Biochemist: How does a small protein grip a surface where hydrophobic side chains lie among lysines and other polar groups? It has to cover the greasy parts without stripping water from charges that then have no partner. That is the problem at this site on a flavodoxin-like protein from Campylobacter.

The target sequence is: MKTLIILAHPDIKNSVINKRLLQEALKEPQRFSVHDLTQVYGGGDIDAAREQELIRAHDALVLQFPLHNFSCPPILKSWIDAVMTHGFAYGRGSDGIAGRKVALAVTAGIKKSDYCPQGRYHFSLREVLTPFELAFKYYFHADYRDFFAFYGAEETPGVDYVSSQDDLERGAREYAEFLRNLG

The starting minibinder is: MTEEELFEEALEEAREAAEHLEEKKEEPVTEEQFELILEHVENAVKMGEDIETGIFFVDVLFDDN

Computed backbone of the complex, before any changes:
Amino acid sequence: MKTLIILAHPDIKNSVINKRLLQEALKEPQRFSVHDLTQVYGGGDIDAAREQELIRAHDALVLQFPLHNFSCPPILKSWIDAVMTHGFAYGRGSDGIAGRKVALAVTAGIKKSDYCPQGRYHFSLREVLTPFELAFKYYFHADYRDFFAFYGAEETPGVDYVSSQDDLERGAREYAEFLRNLG
Amino acid sequence: MTEEELFEEALEEAREAAEHLEEKKEEPVTEEQFELILEHVENAVKMGEDIETGIFFVDVLFDDN
Repeated sequence: MKTLIILAHPDIKNSVINKRLLQEALKEPQRFSVHDLTQVYGGGDIDAAREQELIRAHDALVLQFPLHNFSCPPILKSWIDAVMTHGFAYGRGSDGIAGRKVALAVTAGIKKSDYCPQGRYHFSLREVLTPFELAFKYYFHADYRDFFAFYGAEETPGVDYVSSQDDLERGAREYAEFLRNLG
Repeated sequence: MTEEELFEEALEEAREAAEHLEEKKEEPVTEEQFELILEHVENAVKMGEDIETGIFFVDVLFDDN
């Protein structure tokens, strides 16, 4: 039983939050394969057949990314569009994604209290992530396991919230538990 | 490339990564850490990726920043 983590971060080495979360998976290379789209492809063309082979070799798929402008980084969108093709992800007889465990791991700069009907942005993070749920759960028919979220990942000076080291370590332990429960 | 040749290449790259980590941390790499380094390098090869990808993940794993 092995989980494939698709990492879509533009600069993981300089990330505080996503790097720390990823380290939980990197501690257990026998259980978690990390596939860093930026490291492998940079801005180049996605090799769909290769990616599909990687997906088929694993029991679960996790898409890990920071939420930028209320969406995923462009490279993850490119990967989804290139890899989730007719005959693999949808269409008659497709078996690449159908029934496969799929989850998201999302870091959001904005604090959790702002992602609610009474909050600053009105919509929950779940509502923001609806395009993924629609595609993977309802169109590709994955066993969609929702998402892990780390809120308050903003480090920009002048924002109301900056995650403490204790918050980061707690989030990392929660992420490790989330990953283990997928297996 | 045969499995034996891939393993020898992975082992050589893991030793180089361990030396890099020792310089960065200014302390010896433990046997447990070396086994993790080797596993990352081997996994990169098994996934059809460059061996430098495994070394990249080792750097990320042991980065305290």

Structural biologist: None of these binders has been made or assayed, so structures and binding outcomes alike are predictions. The starting design meets the target with its second and third helices and adjoining loops. Each round mutates the reference, meaning the best design so far, and is judged against it.

Biochemist: Is L61A, in the binder's third helix, bad news for binding?

Structural biologist: Yes, predicted binding is far worse. L61 rests against target L26 and K27, whereas alanine reaches only L26. Leucine probably covers the hydrocarbon part of the lysine, which a methyl group is too short to do. The starting design remains the reference.

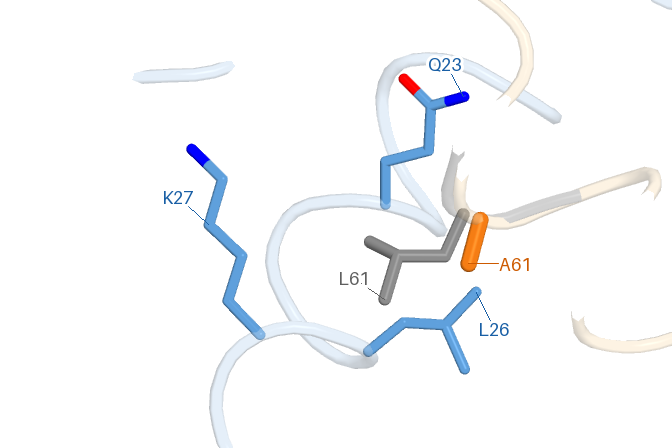
L61A beside target Q23, L26 and K27, with the old side chain gray, the new one orange and target residues blue. Dashes in these pictures mark polar contacts in a single prediction; only those that persist from model to model count as bonds in the text.

Biochemist: Consider G48A, in the loop between those helices. Does it raise, lower or preserve binding?

Structural biologist: It lowers predicted binding sharply. G48 only grazes target R50, yet with alanine the binder cannot be placed reliably. That faint contact doesn't explain the loss; perhaps the turn needs a backbone shape that glycine adopts more easily. G48 stays.

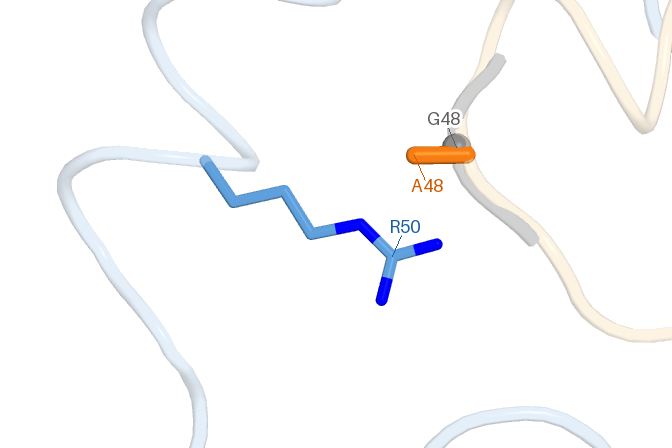
G48A with target R50.

Biochemist: How should F57M/N65W rank against the reference?

Structural biologist: About level in predicted binding. In the third helix, M57 keeps phenylalanine's contacts with target L26 and V34 but loses D36. At the binder's tip, N65 hardly meets target K19, while W65 lies against K27. Binder D64 also gains a salt bridge to target K19. The pair is not adopted.

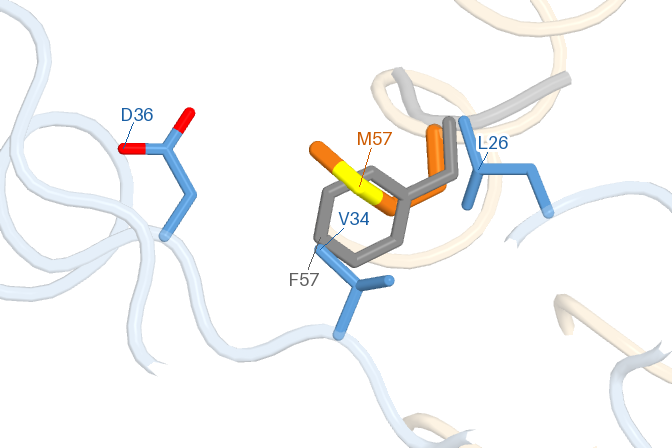
F57M with target L26, V34 and D36.

Biochemist: Is F57M alone bad news for binding?

Structural biologist: No, the prediction is good news, and this becomes the reference. Methionine again touches target L26 and V34 without D36, and binder D64 gains a backbone hydrogen bond to target K19. A flexible chain may fit the hydrophobic patch better than a ring that also presses on a carboxylate. By comparison, N65W seems to cancel this benefit in the previous round.

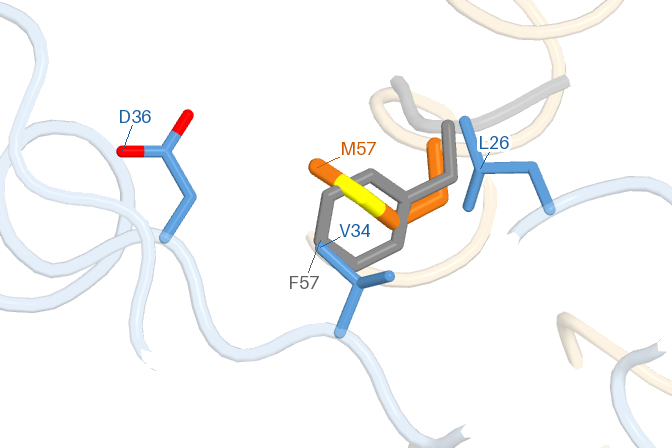
F57M alone, beside target L26, V34 and D36.

Biochemist: Take D63S/D64N, in the binder's tail. Is binding raised, lowered or preserved?

Structural biologist: Preserved, as modelled, so the reference stands. S63 replaces the salt bridge to target K19 with a hydrogen bond, and the backbone hydrogen bonds to target Q23 and K19 persist. Elsewhere, binder E49 meets target V40, and binder D59 pairs with target K13. Either the tail's charges matter little or those gains compensate.

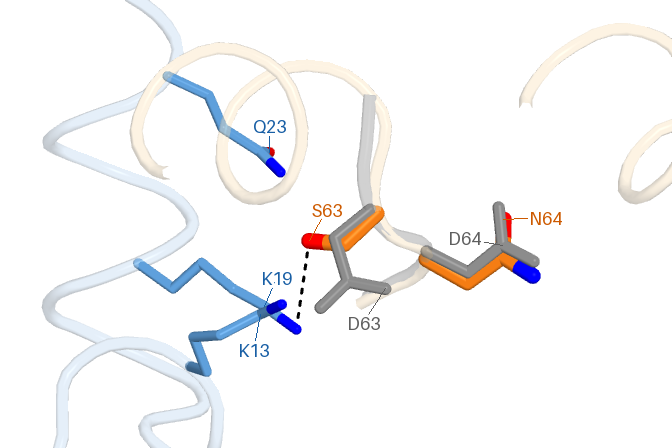
D63S/D64N with target K13, K19 and Q23.

Biochemist: Where does L61Q rank against the reference?

Structural biologist: Far below it in predicted binding. Like alanine, glutamine keeps target L26 and loses K27, and a salt bridge from binder D59 to target K13 doesn't rescue it. Since glutamine has length but is polar, this position appears to need both bulk and hydrophobicity. L61 stays.

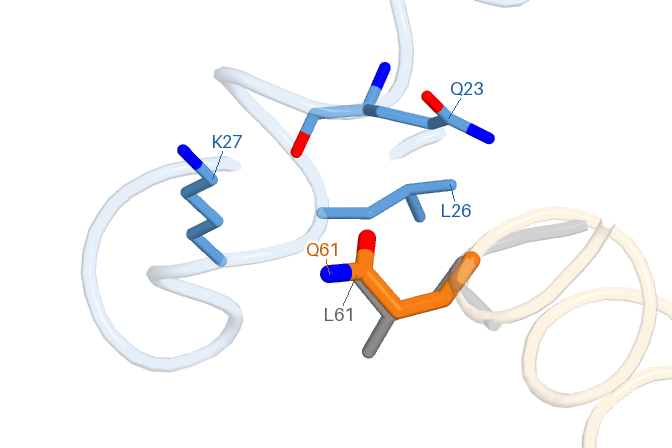
L61Q with target Q23, L26 and K27.

Biochemist: Is L36S, in the binder's second helix, bad news?

Structural biologist: Yes, binding is expected to be far weaker, so L36 stays. Leucine sits against target P29, while serine makes no lasting contact. Proline's ring offers a nonpolar surface, which a short, polar side chain is probably ill suited to cover.

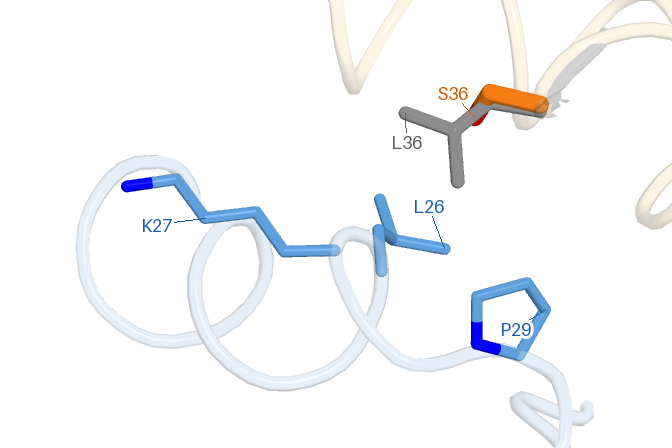
L36S with target L26, K27 and P29.

Biochemist: Consider A44H/F56D. Does it raise, lower or preserve binding?

Structural biologist: It lowers computed binding, and neither mutation is kept. Position 44, in the second helix, has no stable target contact either way. In the third, F56 covers target I12, K13 and Q39, whereas aspartate keeps only Q39, adding a hydrogen bond to it. Binder M57, D64 and N65 also lose contacts with target V34, K19 and R20, respectively. Lost hydrophobic cover is a plausible cause, but the histidine may contribute.

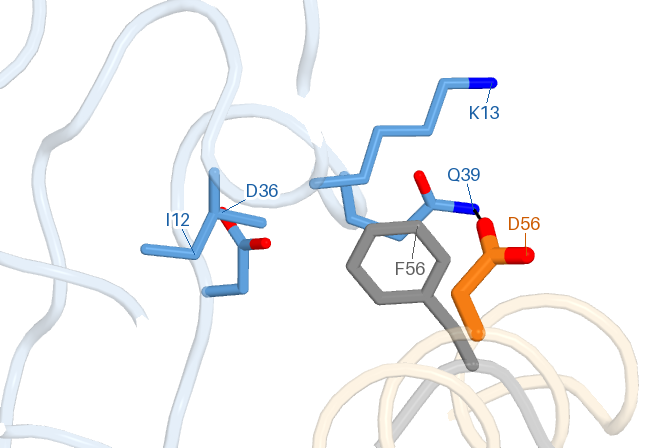
F56D with target I12, K13, D36 and Q39.

Biochemist: How should D64E be ranked?

Structural biologist: Level with the reference in predicted binding, and it isn't carried forward. D64 has a backbone hydrogen bond to target K19, while E64 merely brushes that lysine. This suggests the bond contributes little.

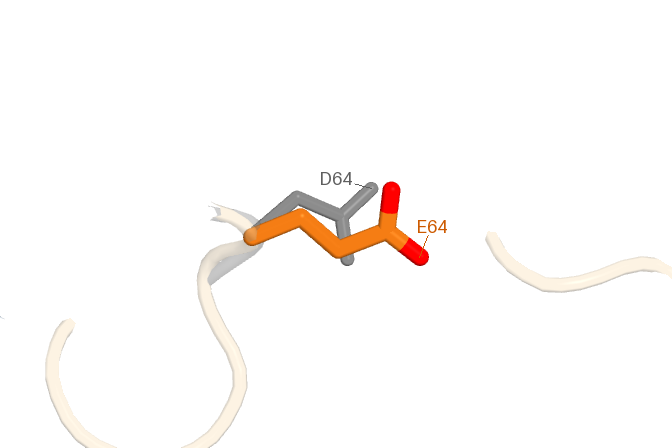
D64E, with no target residue near enough to be drawn.

Biochemist: Is L36F/E39L, in the second helix, bad news for binding?

Structural biologist: Yes, the predicted loss is large, and the pair is dropped. F36 keeps target P29 and adds K27, while L39 touches target P29 and Q30 as glutamate does. The contacts don't account for the loss. The ring might fit awkwardly, or position 39 might need a polar group.

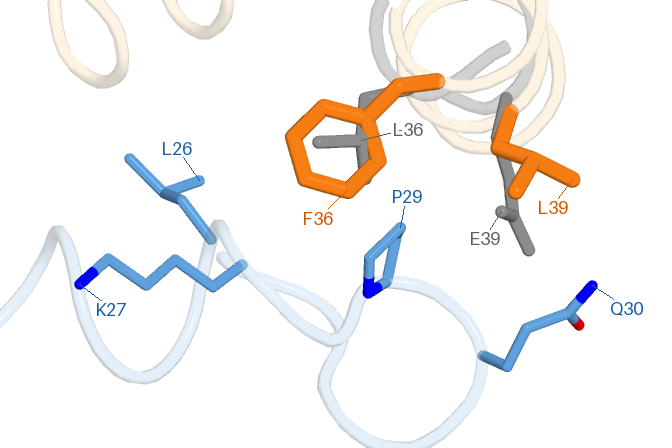
L36F/E39L with target L26, K27, P29 and Q30.

Biochemist: Take E39Y. Does binding rise, fall or hold?

Structural biologist: It holds in the prediction, and the reference keeps E39. Tyrosine lies against the same target residues, P29 and Q30, so the negative charge seems dispensable. That casts suspicion on L36F in the previous round, although tyrosine has a polar tip and cannot stand in for leucine.

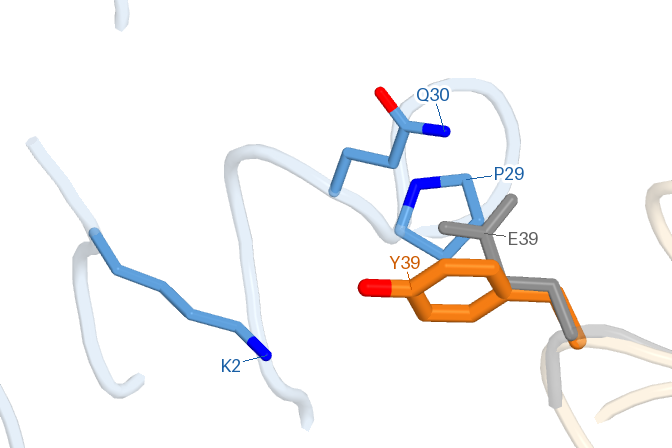
E39Y with target K2, P29 and Q30.

Biochemist: How does T53S/F56L, in the third helix, rank against the reference?

Structural biologist: Above it in predicted binding, and both mutations are carried forward. Serine, like threonine, only skims target Q39 and V40. Leucine keeps phenylalanine's contacts with target I12, K13 and Q39. Binder E49 and D63 settle against target V40 and K19, respectively, while D64 loses its hydrogen bond to target K19 and N65 leaves target R20. Smaller side chains may seat the helix better, but neither mutation can be credited alone.

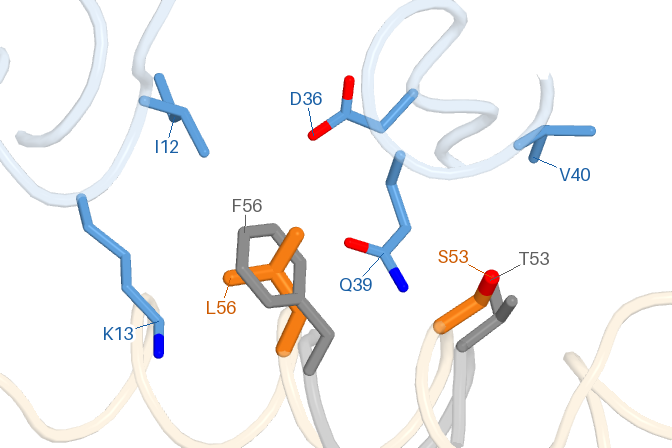
T53S/F56L with target I12, K13, D36, Q39 and V40.

Biochemist: Is H40R, in the second helix, bad news?

Structural biologist: Yes, modelled binding is worse, so the reference is unchanged. Histidine hydrogen-bonds to the backbone of target L26 and rests on L26 and P29. Arginine keeps all that and also bonds to the backbone of target F32, but binder E39 loses its packing against target Q30. Accommodating a long, charged chain may cost more than the added bond returns.

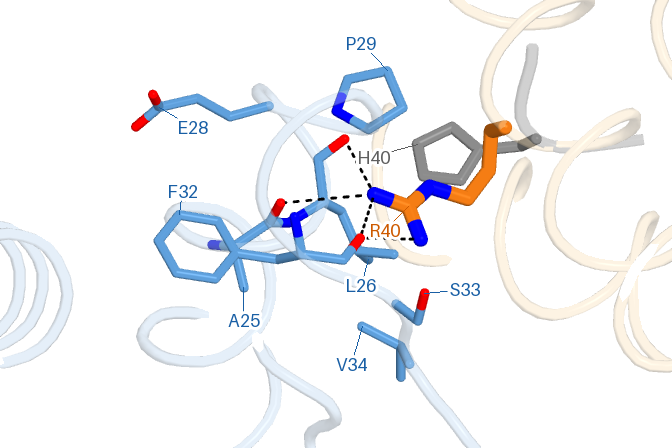
H40R with nearby target residues, including L26, P29 and F32.

Biochemist: Consider N65D. Does it raise, lower or preserve binding?

Structural biologist: It preserves predicted binding and is not adopted. Both side chains scarcely reach target K19. A charge at the end of the chain probably stays surrounded by water and gains little from the lysine.

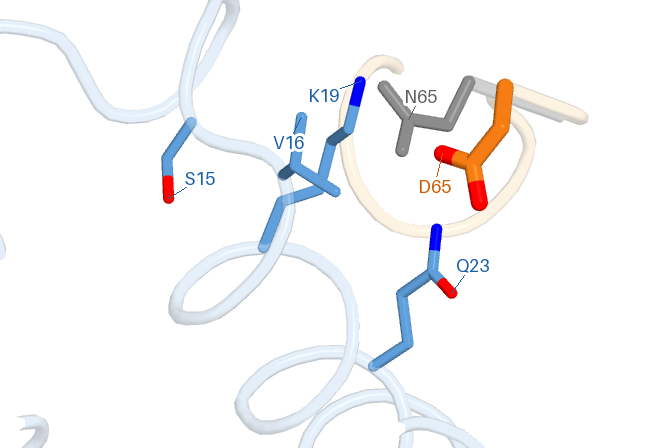
N65D with target S15, V16, K19 and Q23.

Biochemist: How should H40N rank against the reference?

Structural biologist: Above it in predicted binding, making it the new reference. Asparagine keeps the hydrogen bond to the backbone of target L26 and the contact with P29, but no longer presses against L26. Binder L36 now reaches target K27, and binder N43 gains hydrogen bonds to target K2 and the backbone of F32. A compact donor may let its neighbours approach more closely than histidine or arginine allows.

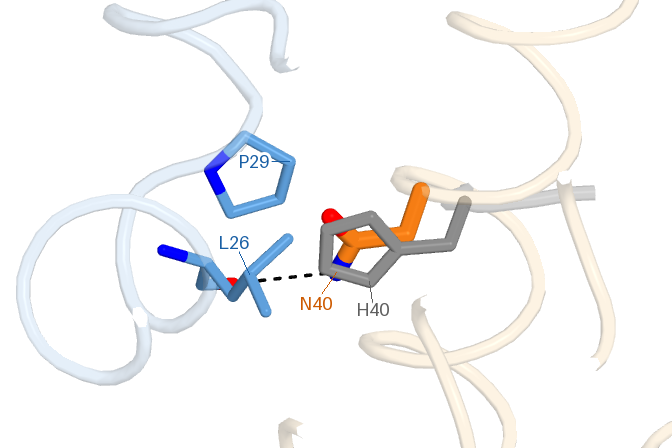
H40N with target L26 and P29.

Biochemist: Which design is best overall?

Structural biologist: The one carrying H40N/T53S/F56L/M57, the methionine coming from F57M. It is predicted to bind far better than the starting design, with a confidently modelled interface.

Its sequence is: MTEEELFEEALEEAREAAEHLEEKKEEPVTEEQFELILENVENAVKMGEDIESGILMVDVLFDDN

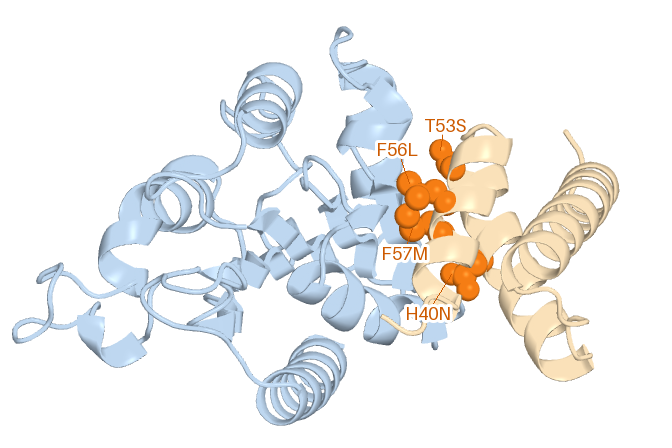
The final complex, with the target pale blue, the binder pale orange and side chains that differ from the start as orange spheres.

Biochemist: What does this target want from a binder?

Structural biologist: The predictions favor medium-sized, nonaromatic hydrophobic side chains on its greasy patches: binder L36 on target P29 and K27, L61 on target L26 and K27, and M57 on target L26 and V34. Binder L56 covers target I12, K13 and Q39, though its benefit appears only alongside S53. They also favor a compact hydrogen-bond donor at binder position 40, which joins N43 in engaging the target's backbone, and glycine at 48 in the loop. Binder M47, E49 and V60 sit in the interface too, but no round probes them.

Binder position 39 accepts tyrosine, and the tail tolerates changes of charge without predicted gain. The predictions argue against shrinking L61, putting polar residues at 36 or 61, alanine at 48 or arginine at 40, and against the pairs A44H/F56D and L36F/E39L. Extra contacts alone are no guarantee: the favored designs cover the hydrophobic patches, lysine stems included, with side chains that appear to leave their neighbours room to fit.